# Reading a nanobody's interface with a DUF6795 protein

The starting design is a 112-residue nanobody set against the strands and neighbouring loops of a DUF6795 domain-containing protein from Rheinheimera. Every structure and binding effect here comes from computation rather than measurement.

Target: MFSWFKKYDVHLSPAVQGQVLLNGQPLVGAVVSRELNYDKEFVDKTTTDAKGHFSFTEKNIRSRKPGSLWEMRTRQVIVVHHNQQPYLLWYLTTSSIKPQQAVVQRLAALNCDLKDEEQDQVFANVETPHFPHGVVSICRWPD

Starting nanobody: EVQLVESGGGLVQAGGSLRLSCVASGIDISEALLAWYRQPPGNERDWVATITLGTTFYADSVKGRFTVSRDNAKNTLYLQMNSLEPEDTATYYCWDLRNRIWGQGTLVTVSS

Modelled complex:
């Protein structure tokens, strides 16, 4: 009976720290948008500074959807437009409602150059090893 | 396999309207990140509009005249083009940002 009214803490996105370059030079004043979708759509925007840096704060919500019969997923999308053209900085779908270590680490260093092509990038999921993270992004994480 | 198929192009007089369609298969249009591009004859492909999960974006040259929408039941993206000008003459393509897939294009010719 009480589970019908229970709300859960749902982690939609960790804090984001990133940089946008164009051919190695900071892209200044570009609008970066973040869209987070779980039970509804949340959109926020920021602009790149003089060194091409941008950030978003962590986003968490309260939701009854985890207690429902339907499996829910969070979609995380980060896009920048330059010369009125879209560049996909981050696309991830996850069924986790908690912070995930590899996602937190990658979004803390979202470093992108608009000269780079989009790639499917796969990285280990420490919390759920059978389901690796699949991210679509122009950004790079050197190792 | 993901495919995008554009249609609805044709010859139209300046000031007229057309609606282009992009029918998707292999993806769910309601969750897709899609864009319209156009390629004028002899020129590079130009961005027209983007539709994301909850936001639409338009090039300055088409803002107020073109509208992007989707029909989830038909798995179709639309581009409604009003107040067409000869400069809108181009082959129009839809693009899936996530899967990096182009459609084959549909030609729009706007006569003076």

Numbering runs sequentially along each chain, without an antibody scheme. In CDR1, E31 forms a salt bridge with target R75, and L33 rests on target V77 and Y91. CDR2 residues 52 to 55 hydrogen-bond to target E35, while F57 meets target H81. Framework W47 and D60 sit by the target's Q84 loop. In CDR3, L97 touches target P86, R98 lies against target Y91, and R100 pairs with target E118 and D120.

Mutations are always in the nanobody. Each mutant is compared with the template, the best design so far.

## 1. A59→V and R100→K

Should this pair be considered a gain-of-binding variant?

Result: No, it is predicted to lose a great deal of binding. In the template, A59 of CDR2 only grazes target Q84, while R100 bridges target E118 and D120. Lysine keeps the charge but lacks arginine's broad hydrogen-bonding head, which may matter between carboxylates. The mutant has no reliable placement, and neither mutation can be blamed individually.

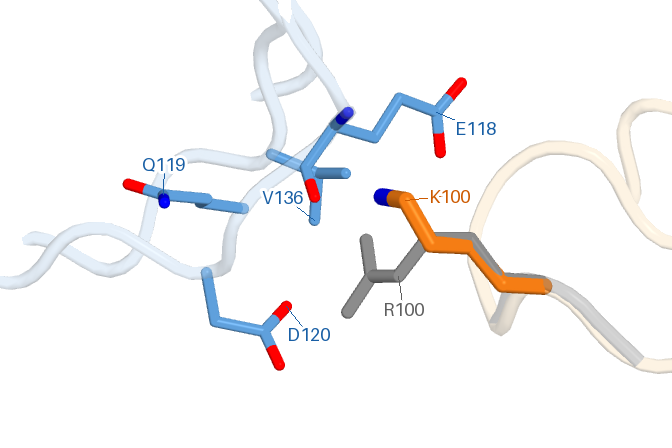
R100→K overlaid on the template's pose near target E118, Q119 and D120, with the old side chain gray, the new one orange and target residues blue. Dashes in these pictures mark polar contacts in a single prediction; some don't hold up in repeat predictions, and the text doesn't count them.

## 2. G54→R

Does G54→R make the nanobody stick better to the target?

Result: No, predicted binding is much worse. G54 in CDR2 hydrogen-bonds to target E35 through its backbone. Arginine might seem a natural partner for a glutamate, but the modelled complex becomes uncertain, leaving no contacts to explain the loss.

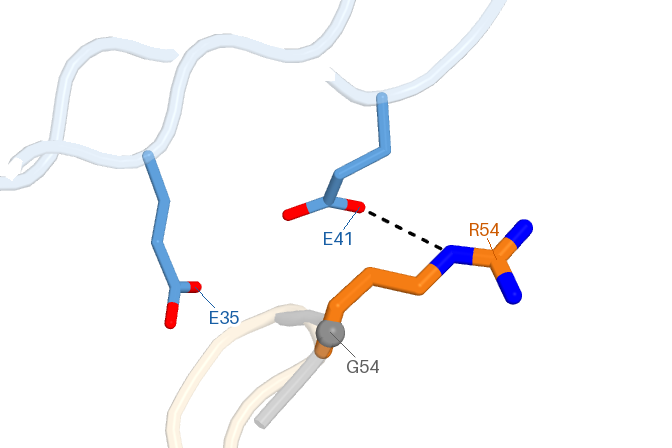
G54→R beside target E35 and E41.

## 3. G54→I

How does G54→I rate as a change to binding?

Result: Harmful, by the prediction. Isoleucine branches right beside the backbone, which could disturb the hydrogen bond glycine makes to target E35. That is only an inference, since the mutant's position on the target is unresolved.

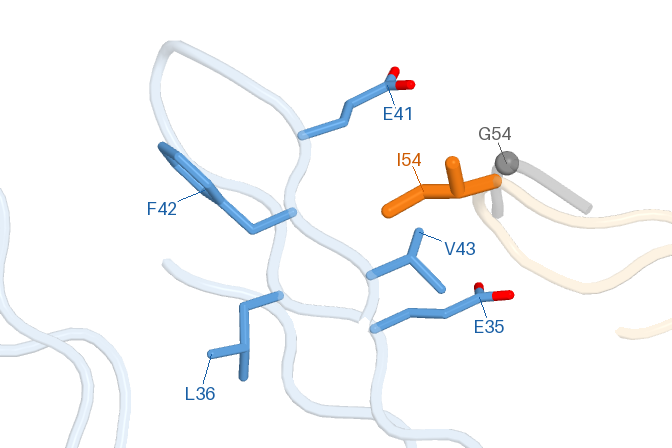
G54→I near target E35, E41 and V43.

## 4. L97→Y

Does L97→Y make this nanobody a weaker binder?

Result: Yes, far weaker in the model. L97 in CDR3 makes a nonpolar contact with target P86. Tyrosine brings a rigid ring and a hydroxyl, and on this template no dependable pose emerges. The contacts do not reveal why.

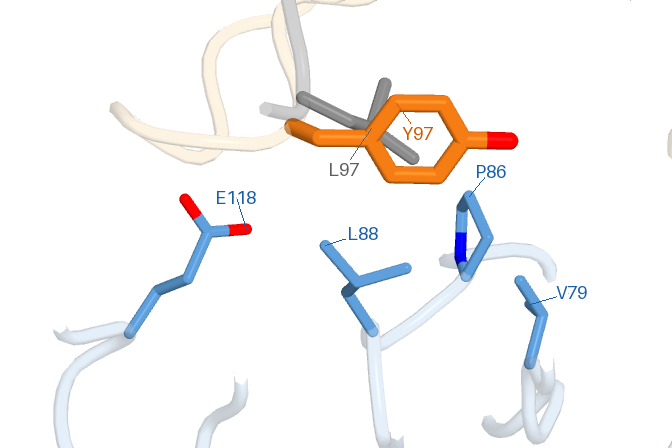
L97→Y among target V79, P86, L88 and E118.

## 5. L33→T

In which direction does L33→T push binding?

Result: Steeply downward, the calculation says. L33 in CDR1 nestles against target V77 and Y91. Threonine is shorter and more polar, so it probably covers this greasy patch poorly, although the mutant's docking is too uncertain to confirm that.

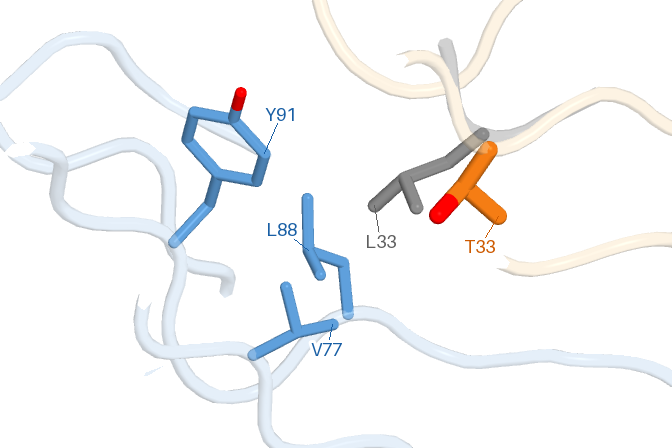
L33→T overlaid on the template's pose, with target V77, L88 and Y91.

## 6. E31→T and G54→K

Does this combination count as a gain-of-binding variant?

Result: No, it is expected to lose binding. Threonine cannot reproduce the salt bridge from E31 to target R75, and lysine adds a long, charged chain where G54 meets target E35. Either could contribute, and there is no trustworthy pose to inspect.

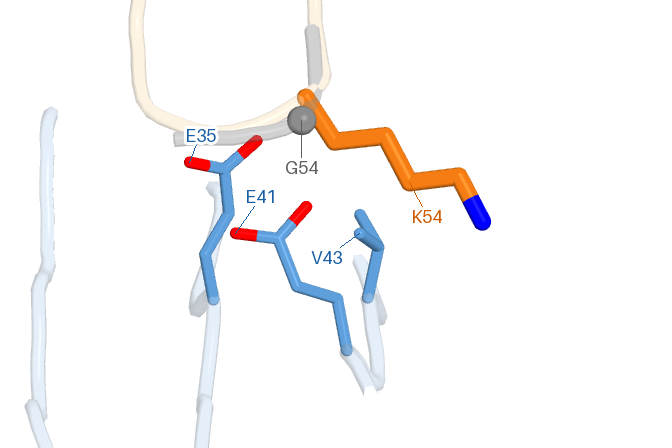
G54→K near target E35, E41 and V43.

## 7. F57→M and R100→K

Do these mutations help the nanobody hold on to the target?

Result: No, computed binding is far worse. Methionine replaces the flat CDR2 ring that lies against target H81, while lysine again replaces the arginine at target E118 and D120. The model finds no convincing arrangement. R100→K is common to this mutant and mutant 1, which makes it a suspect without isolating it.

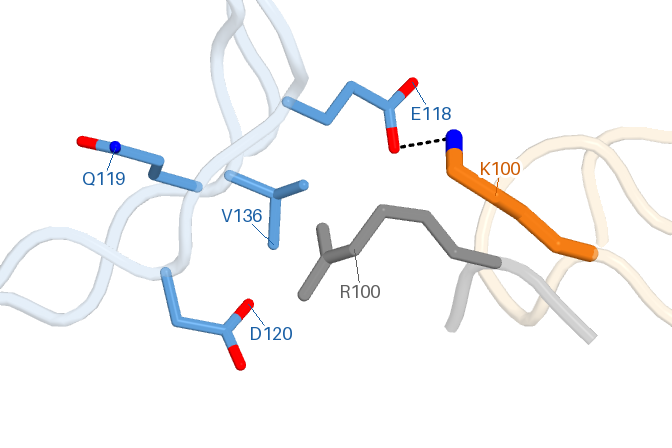
R100→K with target E118, Q119, D120 and V136.

## 8. T52→V and G54→R

How should we rate T52→V together with G54→R?

Result: Very harmful, going by the prediction. T52 and G54 both hydrogen-bond to target E35. Valine has threonine's shape but no hydroxyl to offer a carboxylate. The pose is again unsettled, and since G54→R alone already causes a large predicted loss, valine's own cost is unknown.

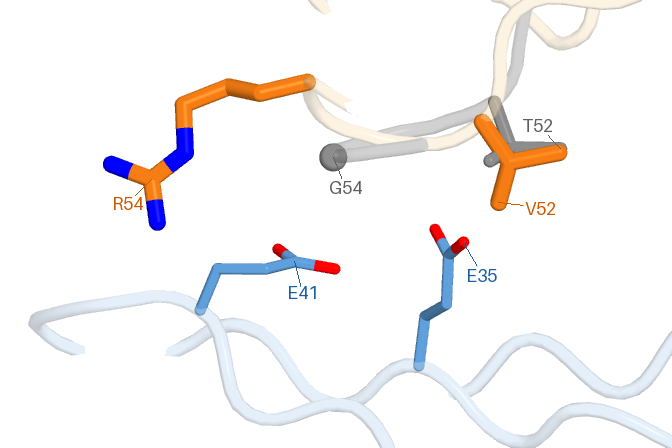
T52→V and G54→R overlaid on the template's pose, beside target E35 and E41.

## 9. R100→H

Is the nanobody a weaker binder with R100→H?

Result: Yes, it is predicted to be much weaker. Histidine is shorter than arginine and mostly uncharged at neutral pH, so it is a poor substitute in salt bridges with target E118 and D120. No firm pose is found, but this single mutation suggests the starting design depends on R100.

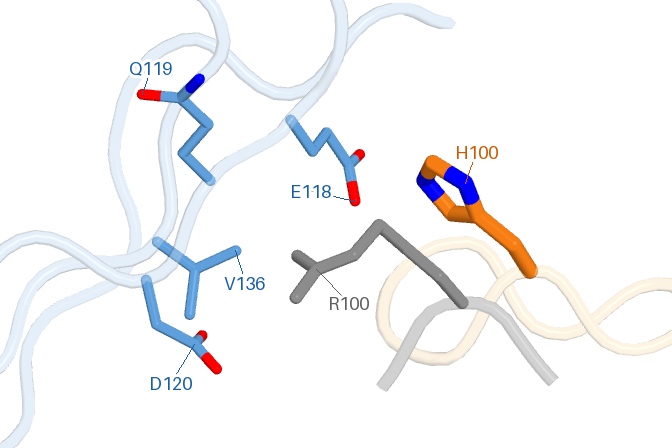
R100→H near target E118, Q119 and D120.

## 10. G54→Y and L97→Y

Which way do G54→Y and L97→Y move binding?

Result: Sharply upward in the prediction, and this mutant becomes the template. Y54 keeps the backbone hydrogen bond to target E35, lays its side chain across target E35, N37, E41 and V43, and hydrogen-bonds to N37. Y97 leaves target P86 for L88, Y91 and E118.

The rest of the interface adjusts. F57 picks up target P86, framework K63 hydrogen-bonds to target Q84, and R98 bonds to the backbone of target G134. Meanwhile, W47 loses target H81 and R100 loses its salt bridges.

This design differs from mutant 4 only by G54→Y, so Y54 makes the difference when Y97 is present, plausibly by covering strand surface that glycine leaves bare. Whether it would suffice alone is untested.

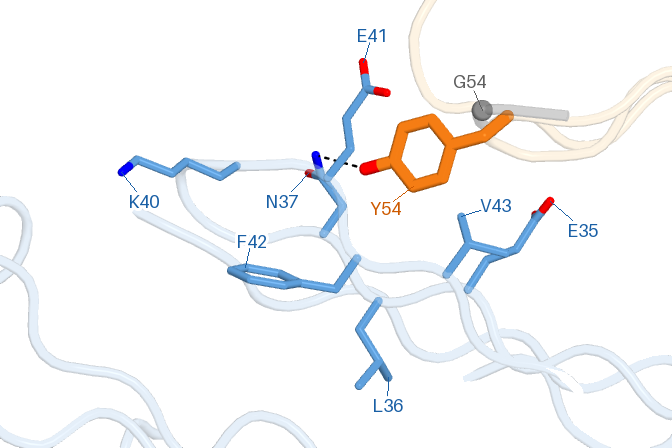
G54→Y against target E35, N37, E41 and V43.

## 11. Y97→H

Should Y97→H be considered a gain-of-binding variant?

Result: Yes, it gains predicted binding, and the new template carries Y54 and H97. Histidine gives up tyrosine's contact with target Y91, stays against L88 and E118, and adds a hydrogen bond to E118. Nanobody L33 also reaches target L88. A compact ring that can donate a hydrogen bond seems well suited to this acidic neighbour.

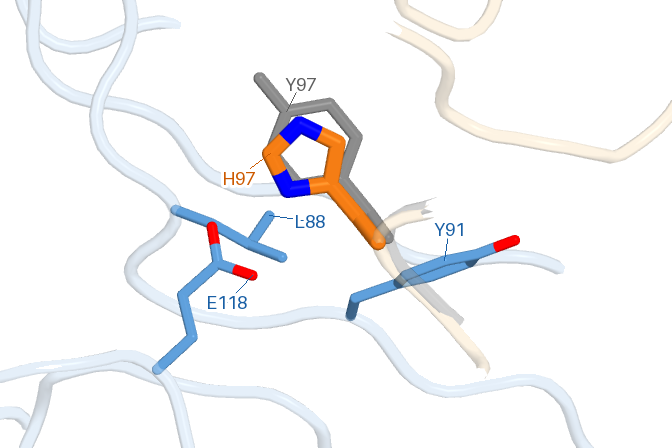
Y97→H with target L88, Y91 and E118.

## 12. S30→F

Does S30→F tighten the nanobody's grip?

Result: No, modelled binding gets worse. S30 in CDR1 just brushes target R75, and phenylalanine finds no lasting partner on the target. An exposed hydrophobic ring may be unhelpful here, but the contacts do not really explain the decline.

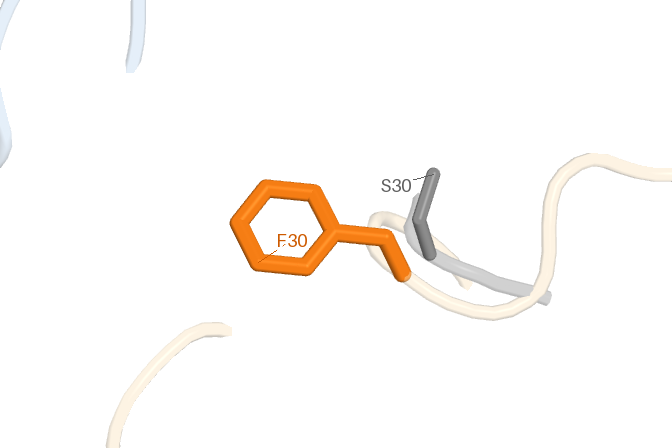
S30→F, with no target residue close enough to draw.

## 13. L53→N

What rating does L53→N earn as a change to binding?

Result: Strongly harmful, as computed. L53 in CDR2 bonds to target E35 through its backbone and fits against E35, R75 and V77. Asparagine is similar in size but polar, so the likely cost is lost hydrophobic contact. The mutant itself cannot be placed with any certainty.

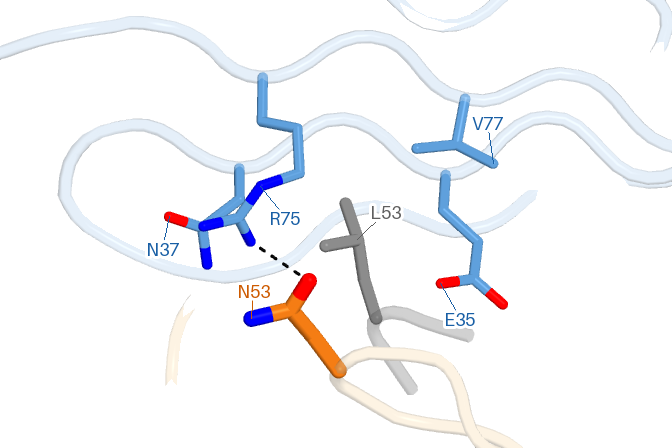
L53→N among target E35, N37, R75 and V77.

## 14. R98→I

Does R98→I weaken binding?

Result: No, predicted binding is stronger, and I98 joins Y54 and H97 in the template. R98 in CDR3 leans on target Y91 and hydrogen-bonds to the backbones of target Y91 and G134. Isoleucine drops those bonds but keeps the contact with Y91. Elsewhere, framework Y37 gains a hydrogen bond to target Q85, and H97 loses touch with target L88. Perhaps nonpolar contact matters more here than hydrogen bonds that require stripping water from a charged group.

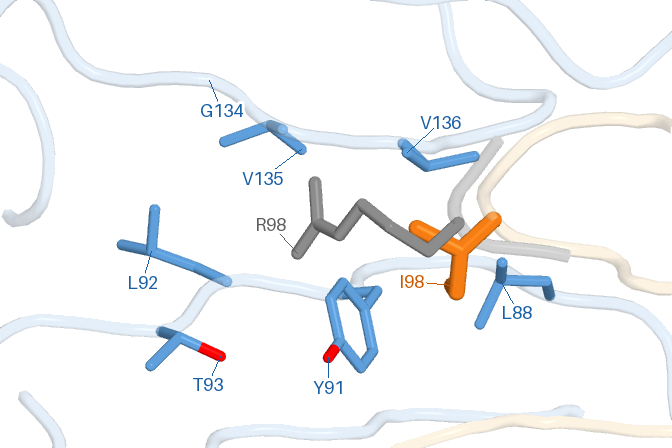
R98→I near target L88, Y91 and G134.

## 15. F57→V and W95→H

In which direction do F57→V and W95→H push binding?

Result: Far downward, according to the model. F57 spans target H81 and P86, a reach valine probably cannot match. W95 in CDR3 hardly meets target E118, though its large ring might support the loop. With no credible pose, the loss cannot be divided between the mutations.

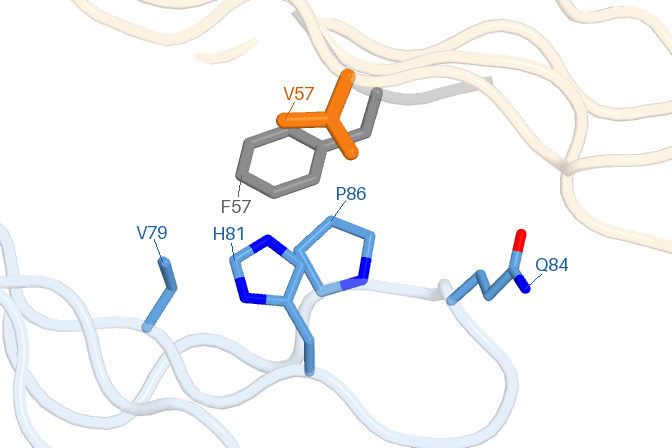
F57→V near target V79, H81, Q84 and P86.

## 16. Y54→R and R100→H

Is this pair a gain-of-binding variant?

Result: No, it loses binding in the prediction. R54 forms a salt bridge with target E41 and still touches V43, but gives up tyrosine's contacts with E35 and N37. In this template, R100 again has a salt bridge to target D120. H100 loses it, remaining against target E118 and Q119 and hydrogen-bonding to E118. The new polar contacts apparently fail to repay the losses, though each mutation's share is unknown.

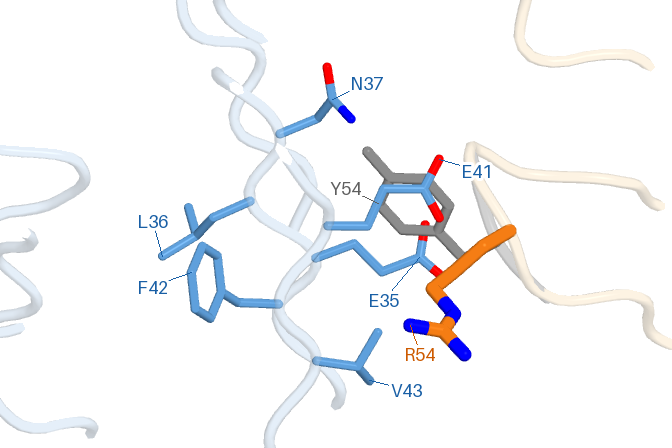
Y54→R with target E35, N37, E41 and V43.

## What this target wants

The best design is mutant 14, which differs from the start by G54→Y, L97→H and R98→I. It is predicted to bind far better, and its modelled interface is confident.

Final nanobody: EVQLVESGGGLVQAGGSLRLSCVASGIDISEALLAWYRQPPGNERDWVATITLYTTFYADSVKGRFTVSRDNAKNTLYLQMNSLEPEDTATYYCWDHINRIWGQGTLVTVSS

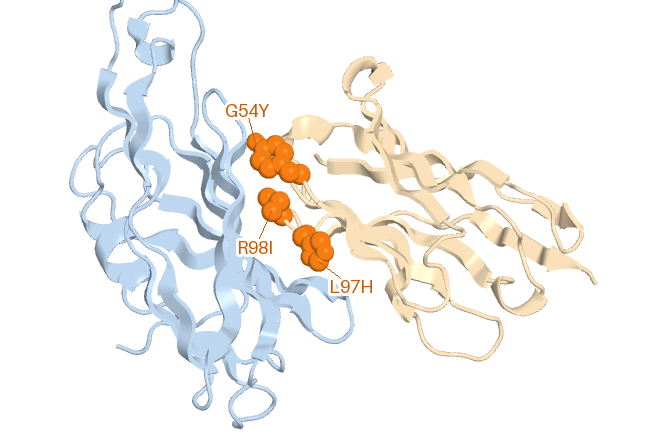
The final complex, with the target pale blue, the nanobody pale orange and the side chains that differ from the start shown as orange spheres.

The predictions favor a CDR2 that hydrogen-bonds to target E35 through residues 52 to 55, with tyrosine at 54 extending over target N37, E41 and V43. Around target V77, L88 and Y91, they favor hydrophobic side chains: L33, L53 and I98. The acidic edge suits histidine at 97, bonding to target E118, and arginine at 100, pairing with target D120. E31 against target R75 and F57 against target H81 and P86 also look worth keeping, although both are changed only in double mutants.

The modelled results argue against small polar replacements at 33 or 53, phenylalanine at 30, and swapping out R100. At 54, neither arginine nor isoleucine helps, so a matching charge or added bulk is not enough. Context matters too: tyrosine at 97 is a large predicted loss alone, yet part of a large predicted gain alongside Y54.